Designing a minibinder against an AraC-like DNA-binding protein

The target is an AraC-like DNA-binding protein from Microbulbifer hydrolyticus, possibly a single domain of it: MIIDFAKNFDYDVIRNYMHDNIEHACDLLDCTDLSVGEIAFQLGYDDPLYFSRVFKRVIGLSPSSYRDSAYQ

The starting design is a 91-residue minibinder: SEVVEELAYAHELEDGSTIIVAIDLLRKEDGSILPVVNLILYISANGVKMYKPPGDVEATETKVRVKVNINGREIILIVNIPEETVERAKQ

Backbone model:
Amino acid sequence: MIIDFAKNFDYDVIRNYMHDNIEHACDLLDCTDLSVGEIAFQLGYDDPLYFSRVFKRVIGLSPSSYRDSAYQ
Amino acid sequence: SEVVEELAYAHELEDGSTIIVAIDLLRKEDGSILPVVNLILYISANGVKMYKPPGDVEATETKVRVKVNINGREIILIVNIPEETVERAKQ
């Protein structure tokens, strides 16, 4: 299948969605014992390594480092 | 190289789902523009999935061709960037 894109879309909508998606990931990391892989799949990522890269880009830490930085 | 423009394009499939491609325009040291795929979103009745484009990405200043696997199906995505958008990115 080949898809030829022609319709513009608002990049700010994507940016806001991704920010909210990653904030949800932080909540799950803080409040559950779900693995990074389980969180990634729950949030719509097929690839946990890709999820970790997106998370680090937004938060500045990998998901596992983020969880480890929490003292609770 | 620096990101000088952030673009997005959408395509609605026959089943009502939507694919969105987010593209960064990088200005290279020689002043030419390199489009880079940042993110691929697939929006359906079942929610939103996020894909990184694996494999071959072929680009000119005005065209990007990327191969992605969505729901087990290999799809070729082609994005055409208007020439005026590219020229603006060079300014």

The site comprises the target's N-terminal stretch, Met1 to Phe9, a helical surface bearing Tyr11, Ile14, Arg15, Tyr17, Met18 and Asn21, and the segment from Leu43 to Tyr50. Binder strands 1 and 7 form backbone hydrogen bonds with the N-terminal stretch, while side chains from strands 1 to 4 meet the helical surface. All structures here are computed, and every verdict on binding comes from a predicted score for the interface, with nothing measured. Each round edits the binder and is compared with the best design so far.

1. E6D and Y51R together are far inferior by the score. On strand 1, Asp6 keeps the glutamate's contact with target Tyr11 and salt bridge to Arg15. On strand 4, Arg51 leaves target Asp46, where the tyrosine rested, and hydrogen-bonds to Tyr17, Tyr45 and the backbone at Leu43 and Gly44. Meanwhile binder Leu41 moves from target Ile14 to Tyr17. The new bonds may not repay the disturbed packing, but neither edit can be blamed individually.

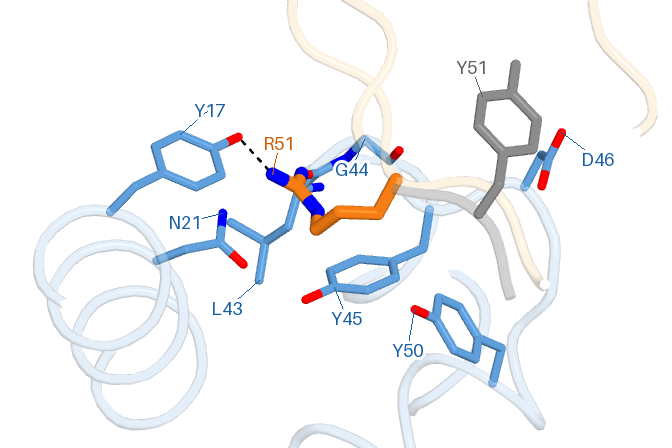
Y51R near target Tyr17, Tyr45 and Asp46, with the old side chain gray, the new one orange and target residues blue. Only one of the repeated predictions is pictured each time, with dashes for its possible hydrogen bonds; the discussion ignores those that don't recur across predictions.

2. L7H leaves the score about level, and the starting design stays. Leucine and histidine at this strand 1 position both only graze target Tyr11, so the change in polarity probably matters little to the interface.

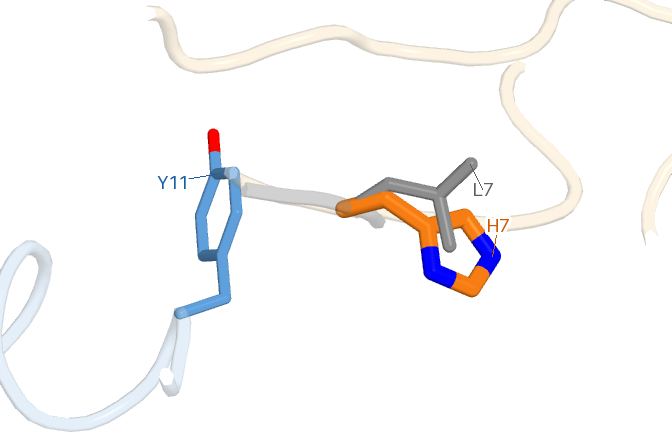
L7H beside target Tyr11.

3. The calculation strongly disfavors A8Y. Ala8, on strand 1, pairs its backbone with target Phe9 and nestles against Phe9 and Tyr11. With tyrosine, the complex cannot be placed reliably, so there are no new contacts to interpret. A plausible inference is that a ring cannot fit where a methyl group sits.

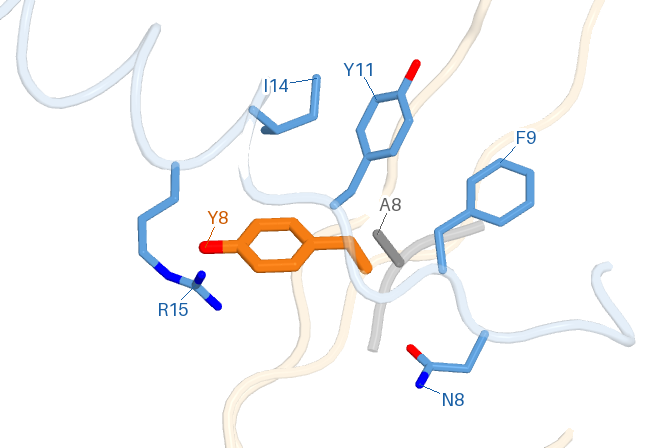
A8Y among target Phe9, Tyr11 and Ile14.

4. A22L is inferior by the score. On strand 2, the alanine touches target Tyr11, and leucine reaches Ile14 as well. Extra hydrophobic contact often helps, so the contacts alone do not explain the decline, though crowding is possible.

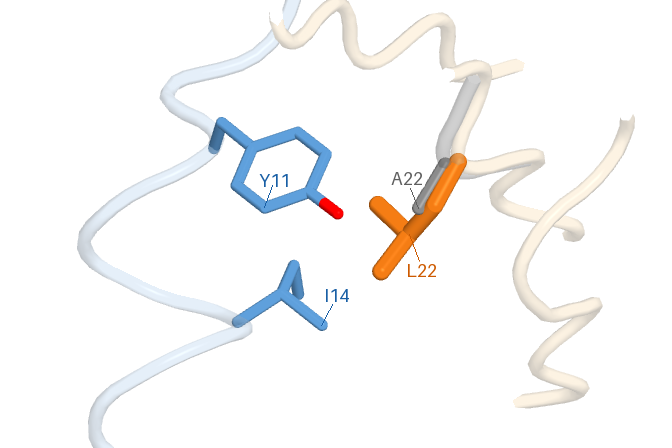
A22L with target Tyr11 and Ile14.

5. M50I is favored by the calculation and is carried forward in the best design so far. Like methionine, this strand 4 isoleucine lies against target Met18 and Tyr45 and keeps a backbone hydrogen bond with Gly44, although it no longer packs against that glycine. Binder Leu39 shifts from target Tyr50 to Ile14. Isoleucine is less flexible and well suited to strands, so it may fill this hydrophobic patch at a lower cost in lost motion.

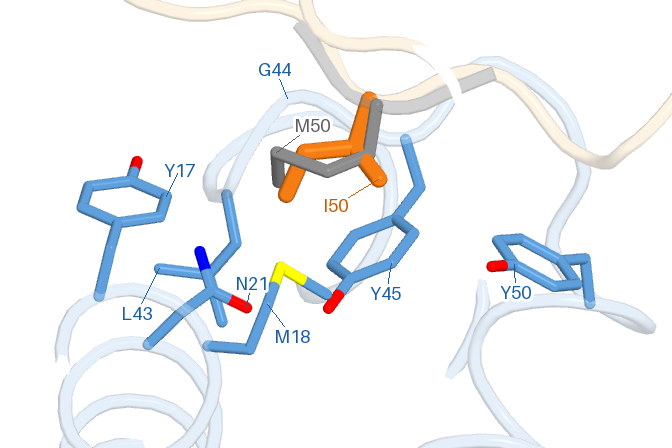
M50I near target Met18, Gly44 and Tyr45.

6. With A8K and N38Y, the design is far inferior by the score. Lys8 retains the backbone pairing with target Phe9 but loses the alanine's packing on Phe9 and Tyr11. On strand 3, Tyr38 gives up the asparagine's hydrogen bond to target Tyr11 and leans on Arg57. Binder Glu6 also abandons target Tyr11 and Arg15 for Arg57, and Ala10 loses its backbone bond to target Lys7. Either edit could drive this retreat from Tyr11.

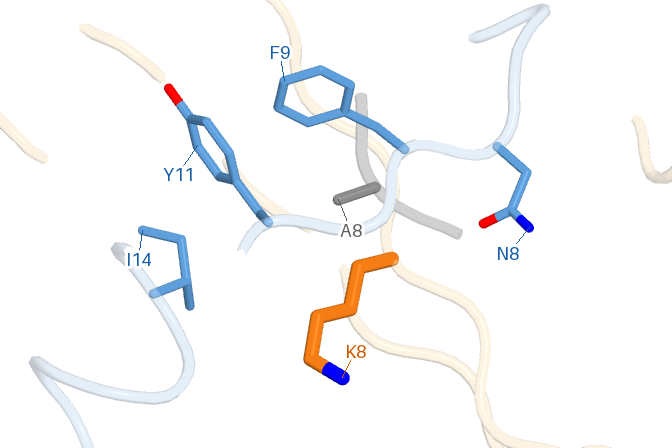
A8K among target Asn8, Phe9 and Tyr11.

7. L77F with V79L, both on strand 7, makes little difference to the score and is not kept. Both original residues touch target Phe5, whereas Phe77 keeps only Ile3 and Leu79 just brushes Ala6. Binder Tyr9 and His11 also stop packing on target Phe5. New hydrogen bonds, from binder His11 and Glu74 to the target backbone at Phe5 and Met1 respectively, may compensate.

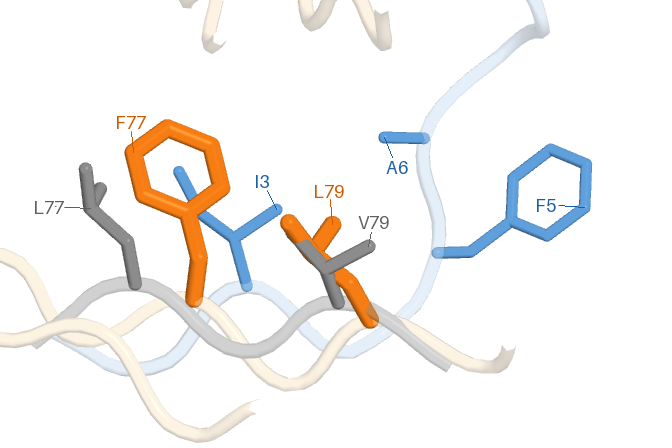
L77F and V79L with target Ile3, Phe5 and Ala6.

8. The calculation is indifferent to V48I, so valine stays. Both residues rest on target Tyr17 from strand 4, and binder Ile50 now touches that ring too. Either branched hydrophobic side chain seems adequate here.

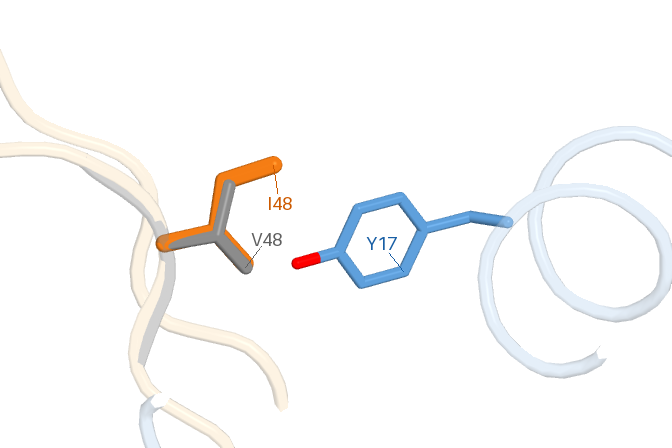
V48I against target Tyr17.

9. E6W combined with A8K is heavily disfavored by the calculation. Trp6 spreads over target Asp10, Tyr11 and Ile14 but cannot make the glutamate's salt bridge to Arg15. Lys8 still contacts target Phe9 but loses Tyr11. The binder shifts on the target, and its Ala10 again loses the backbone bond to target Lys7. Added bulk probably displaces strand 1, though the two contributions cannot be separated.

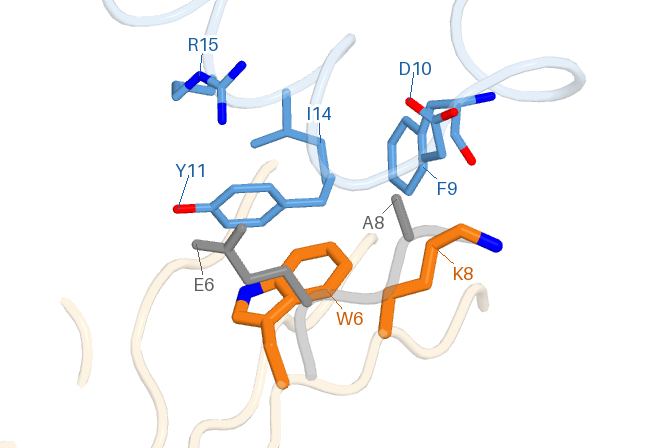
E6W and A8K near target Phe9, Asp10, Tyr11, Ile14 and Arg15.

10. I50A is far inferior by the score. Alanine keeps target Tyr45 and the backbone bond to Gly44, even adding one to Asp46, but no longer reaches Met18. Binder Leu39 and Leu41 both leave target Ile14. Since methionine and isoleucine each reach Met18 and each fare better, position 50 appears to need enough hydrophobic volume to fill this patch.

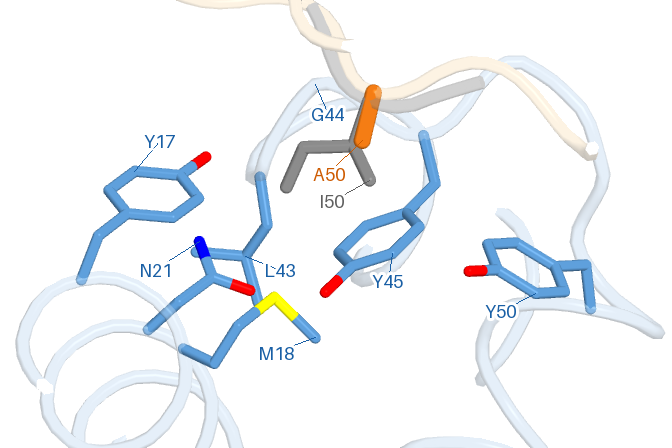
I50A near target Met18, Gly44 and Tyr45.

11. For A8D, the verdict of the calculation is strongly unfavorable. Aspartate still touches target Tyr11 but loses both the packing and the backbone pairing with Phe9. Binder Ala10, Ile20 and Ala22 lose their links to target Lys7, Phe9 and Tyr11, respectively. A carboxylate is costly to bury beside aromatic rings, which probably compounds the problem of its larger size.

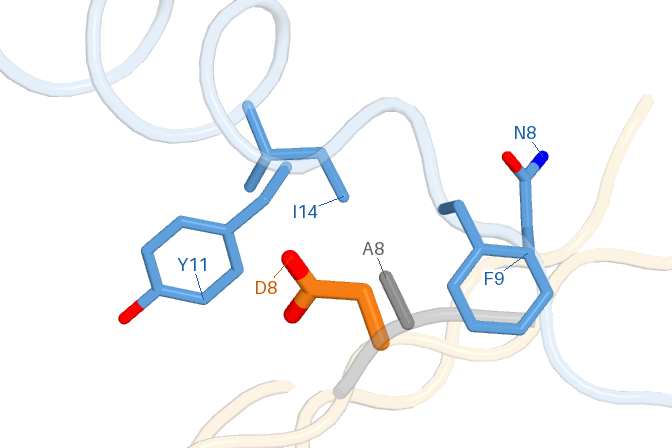
A8D among target Phe9, Tyr11 and Ile14.

12. A8V also proves far inferior by the score. Valine preserves the alanine's contacts with target Phe9 and Tyr11 and adds Ile14, which binder Leu39 loses. Those changes hardly account for so large a drop. Yet aromatic, acidic and now modestly larger aliphatic replacements all fare badly alone, suggesting that space is the main constraint at position 8.

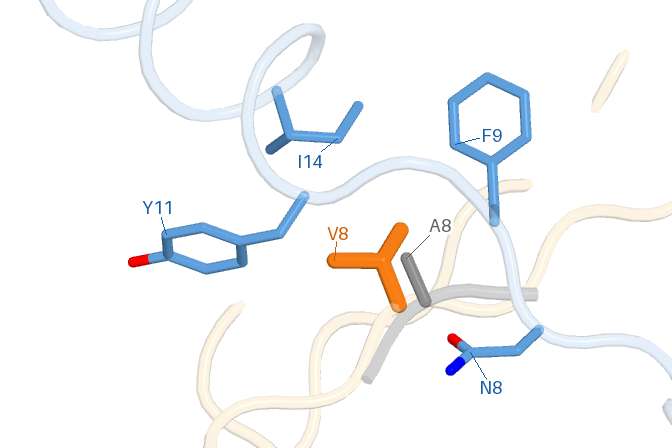
A8V among target Phe9, Tyr11 and Ile14.

13. The pair Y51S and R73H is disfavored by the calculation. Ser51 only skims target Asp46 and Tyr50, where the tyrosine lay against Asp46. On strand 7, His73 has no lasting replacement for the arginine's contact with target Met1. Binder Leu39 and Leu41 also leave target Ile14. Reduced packing may explain the result, but the responsible edit is unresolved.

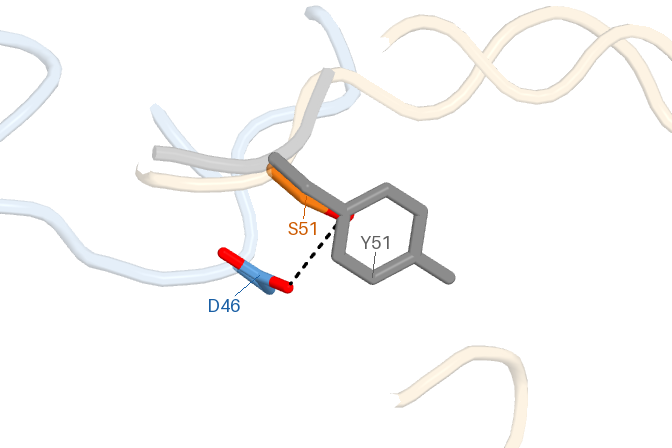
Y51S beside target Asp46.

14. L39A scores about the same and is not retained. Shortening this strand 3 residue removes its contacts with target Ile14 and Met18, leaving a faint touch on Tyr50. New hydrogen bonds, from binder Asn38 to target Arg57 and from binder Ile50 and Lys52 to target Asp46, may offset the loss. A residue can sit in the interface and still be dispensable.

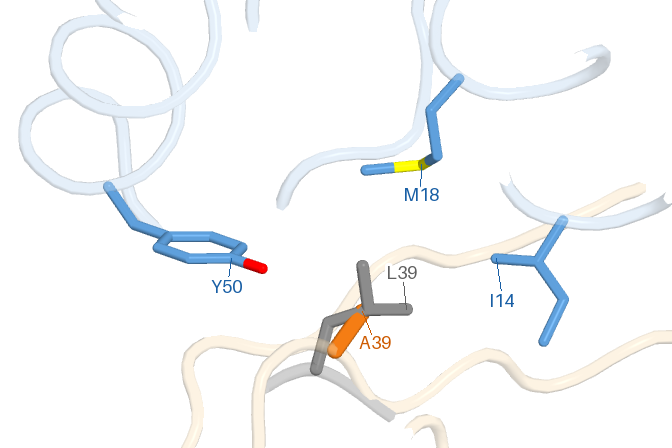
L39A with target Ile14, Met18 and Tyr50.

15. I76V is neither favored nor disfavored, so isoleucine remains. Valine keeps the strand 7 backbone bonds to target Met1 and Ile3 and the packing on Ile2. Strand pairing works through the main chain, which likely explains why one less carbon is tolerated.

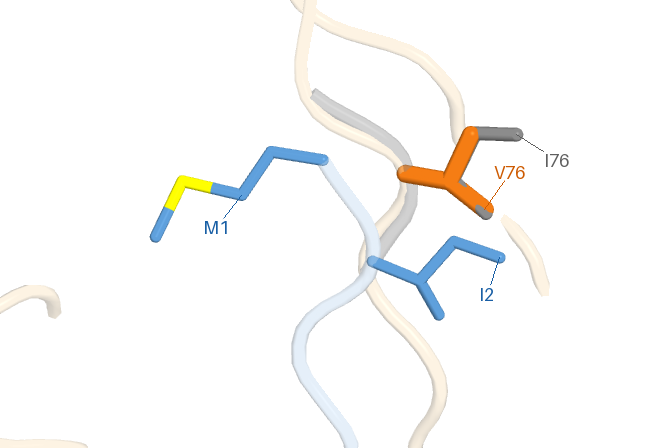
I76V beside target Met1 and Ile2.

16. Together, I19D and K52P are superior by the score, and both join Ile50 in the best design so far. On strand 2, Asp19 touches target Phe5 as the isoleucine did. Pro52, in a loop, keeps the lysine's contact with target Tyr50 but gives up its salt bridge to Asp47. Elsewhere, binder Glu12 gains a salt bridge to target Lys7, and binder Ile75 moves from target Met1 to Phe5, while strand 7 sheds some other packing. Proline may stiffen the loop, and aspartate may suit the positive charge of target Lys7, but neither edit is tested alone.

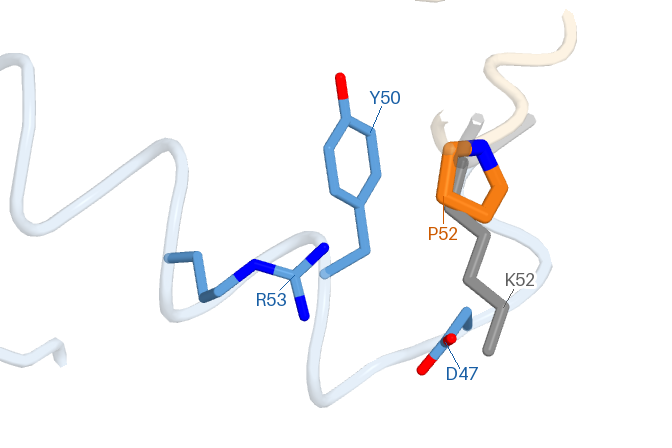
K52P near target Asp47, Tyr50 and Arg53.

17. The calculation sharply disfavors I23L with P52I. Position 23, on strand 2, only grazes target Tyr11 with either side chain, while Ile52 largely loses the proline's contact with target Tyr50. Binder Leu41, Val48 and Ile50 lose target Ile14, Tyr17 and Met18, respectively, although Leu41 picks up Tyr17. A looser loop might unsettle the neighboring strands, but a contribution from I23L cannot be excluded.

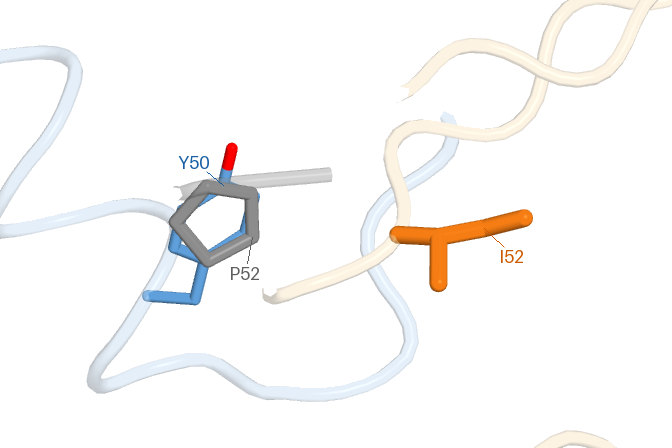
P52I beside target Tyr50, with the old binder superimposed on the new pose.

The best design overall comes from round 16 and carries I19D, M50I and K52P. It is far superior to the start by the score, and its interface is predicted with confidence: SEVVEELAYAHELEDGSTDIVAIDLLRKEDGSILPVVNLILYISANGVKIYPPPGDVEATETKVRVKVNINGREIILIVNIPEETVERAKQ

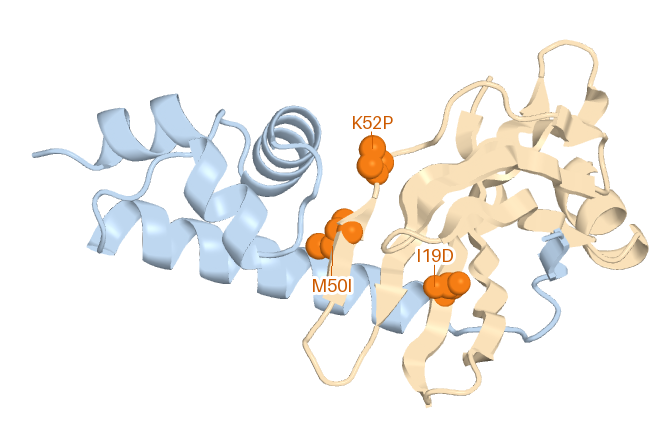
The whole final complex, with the target pale blue, the binder pale orange and side chains that differ from the start as orange spheres.

For this target, the predictions favor a binder that pairs its backbone with the N-terminal stretch, through positions 8 and 10 on one strand and 76 and 78 on another. Alanine is preferred at binder positions 8 and 22, next to target Tyr11. Position 50 calls for a substantial hydrophobic side chain against target Met18 and Tyr45, with isoleucine the best of those tried. Aspartate at 19 and proline at 52 are favored as a pair.

The best model also keeps binder Glu6 paired with target Arg15, Asn38 bonded to target Tyr11, and Tyr51 in place, although these are only changed alongside other edits. Binder positions 7, 39, 48 and 76 tolerate the replacements tried, as do 77 and 79 together. The predictions argue against enlarging position 8 or 22 and against shrinking position 50 to alanine. They also suggest caution with edits that pull binder Leu41 away from target Ile14, a loss seen in several disfavored designs even when new hydrogen bonds appear.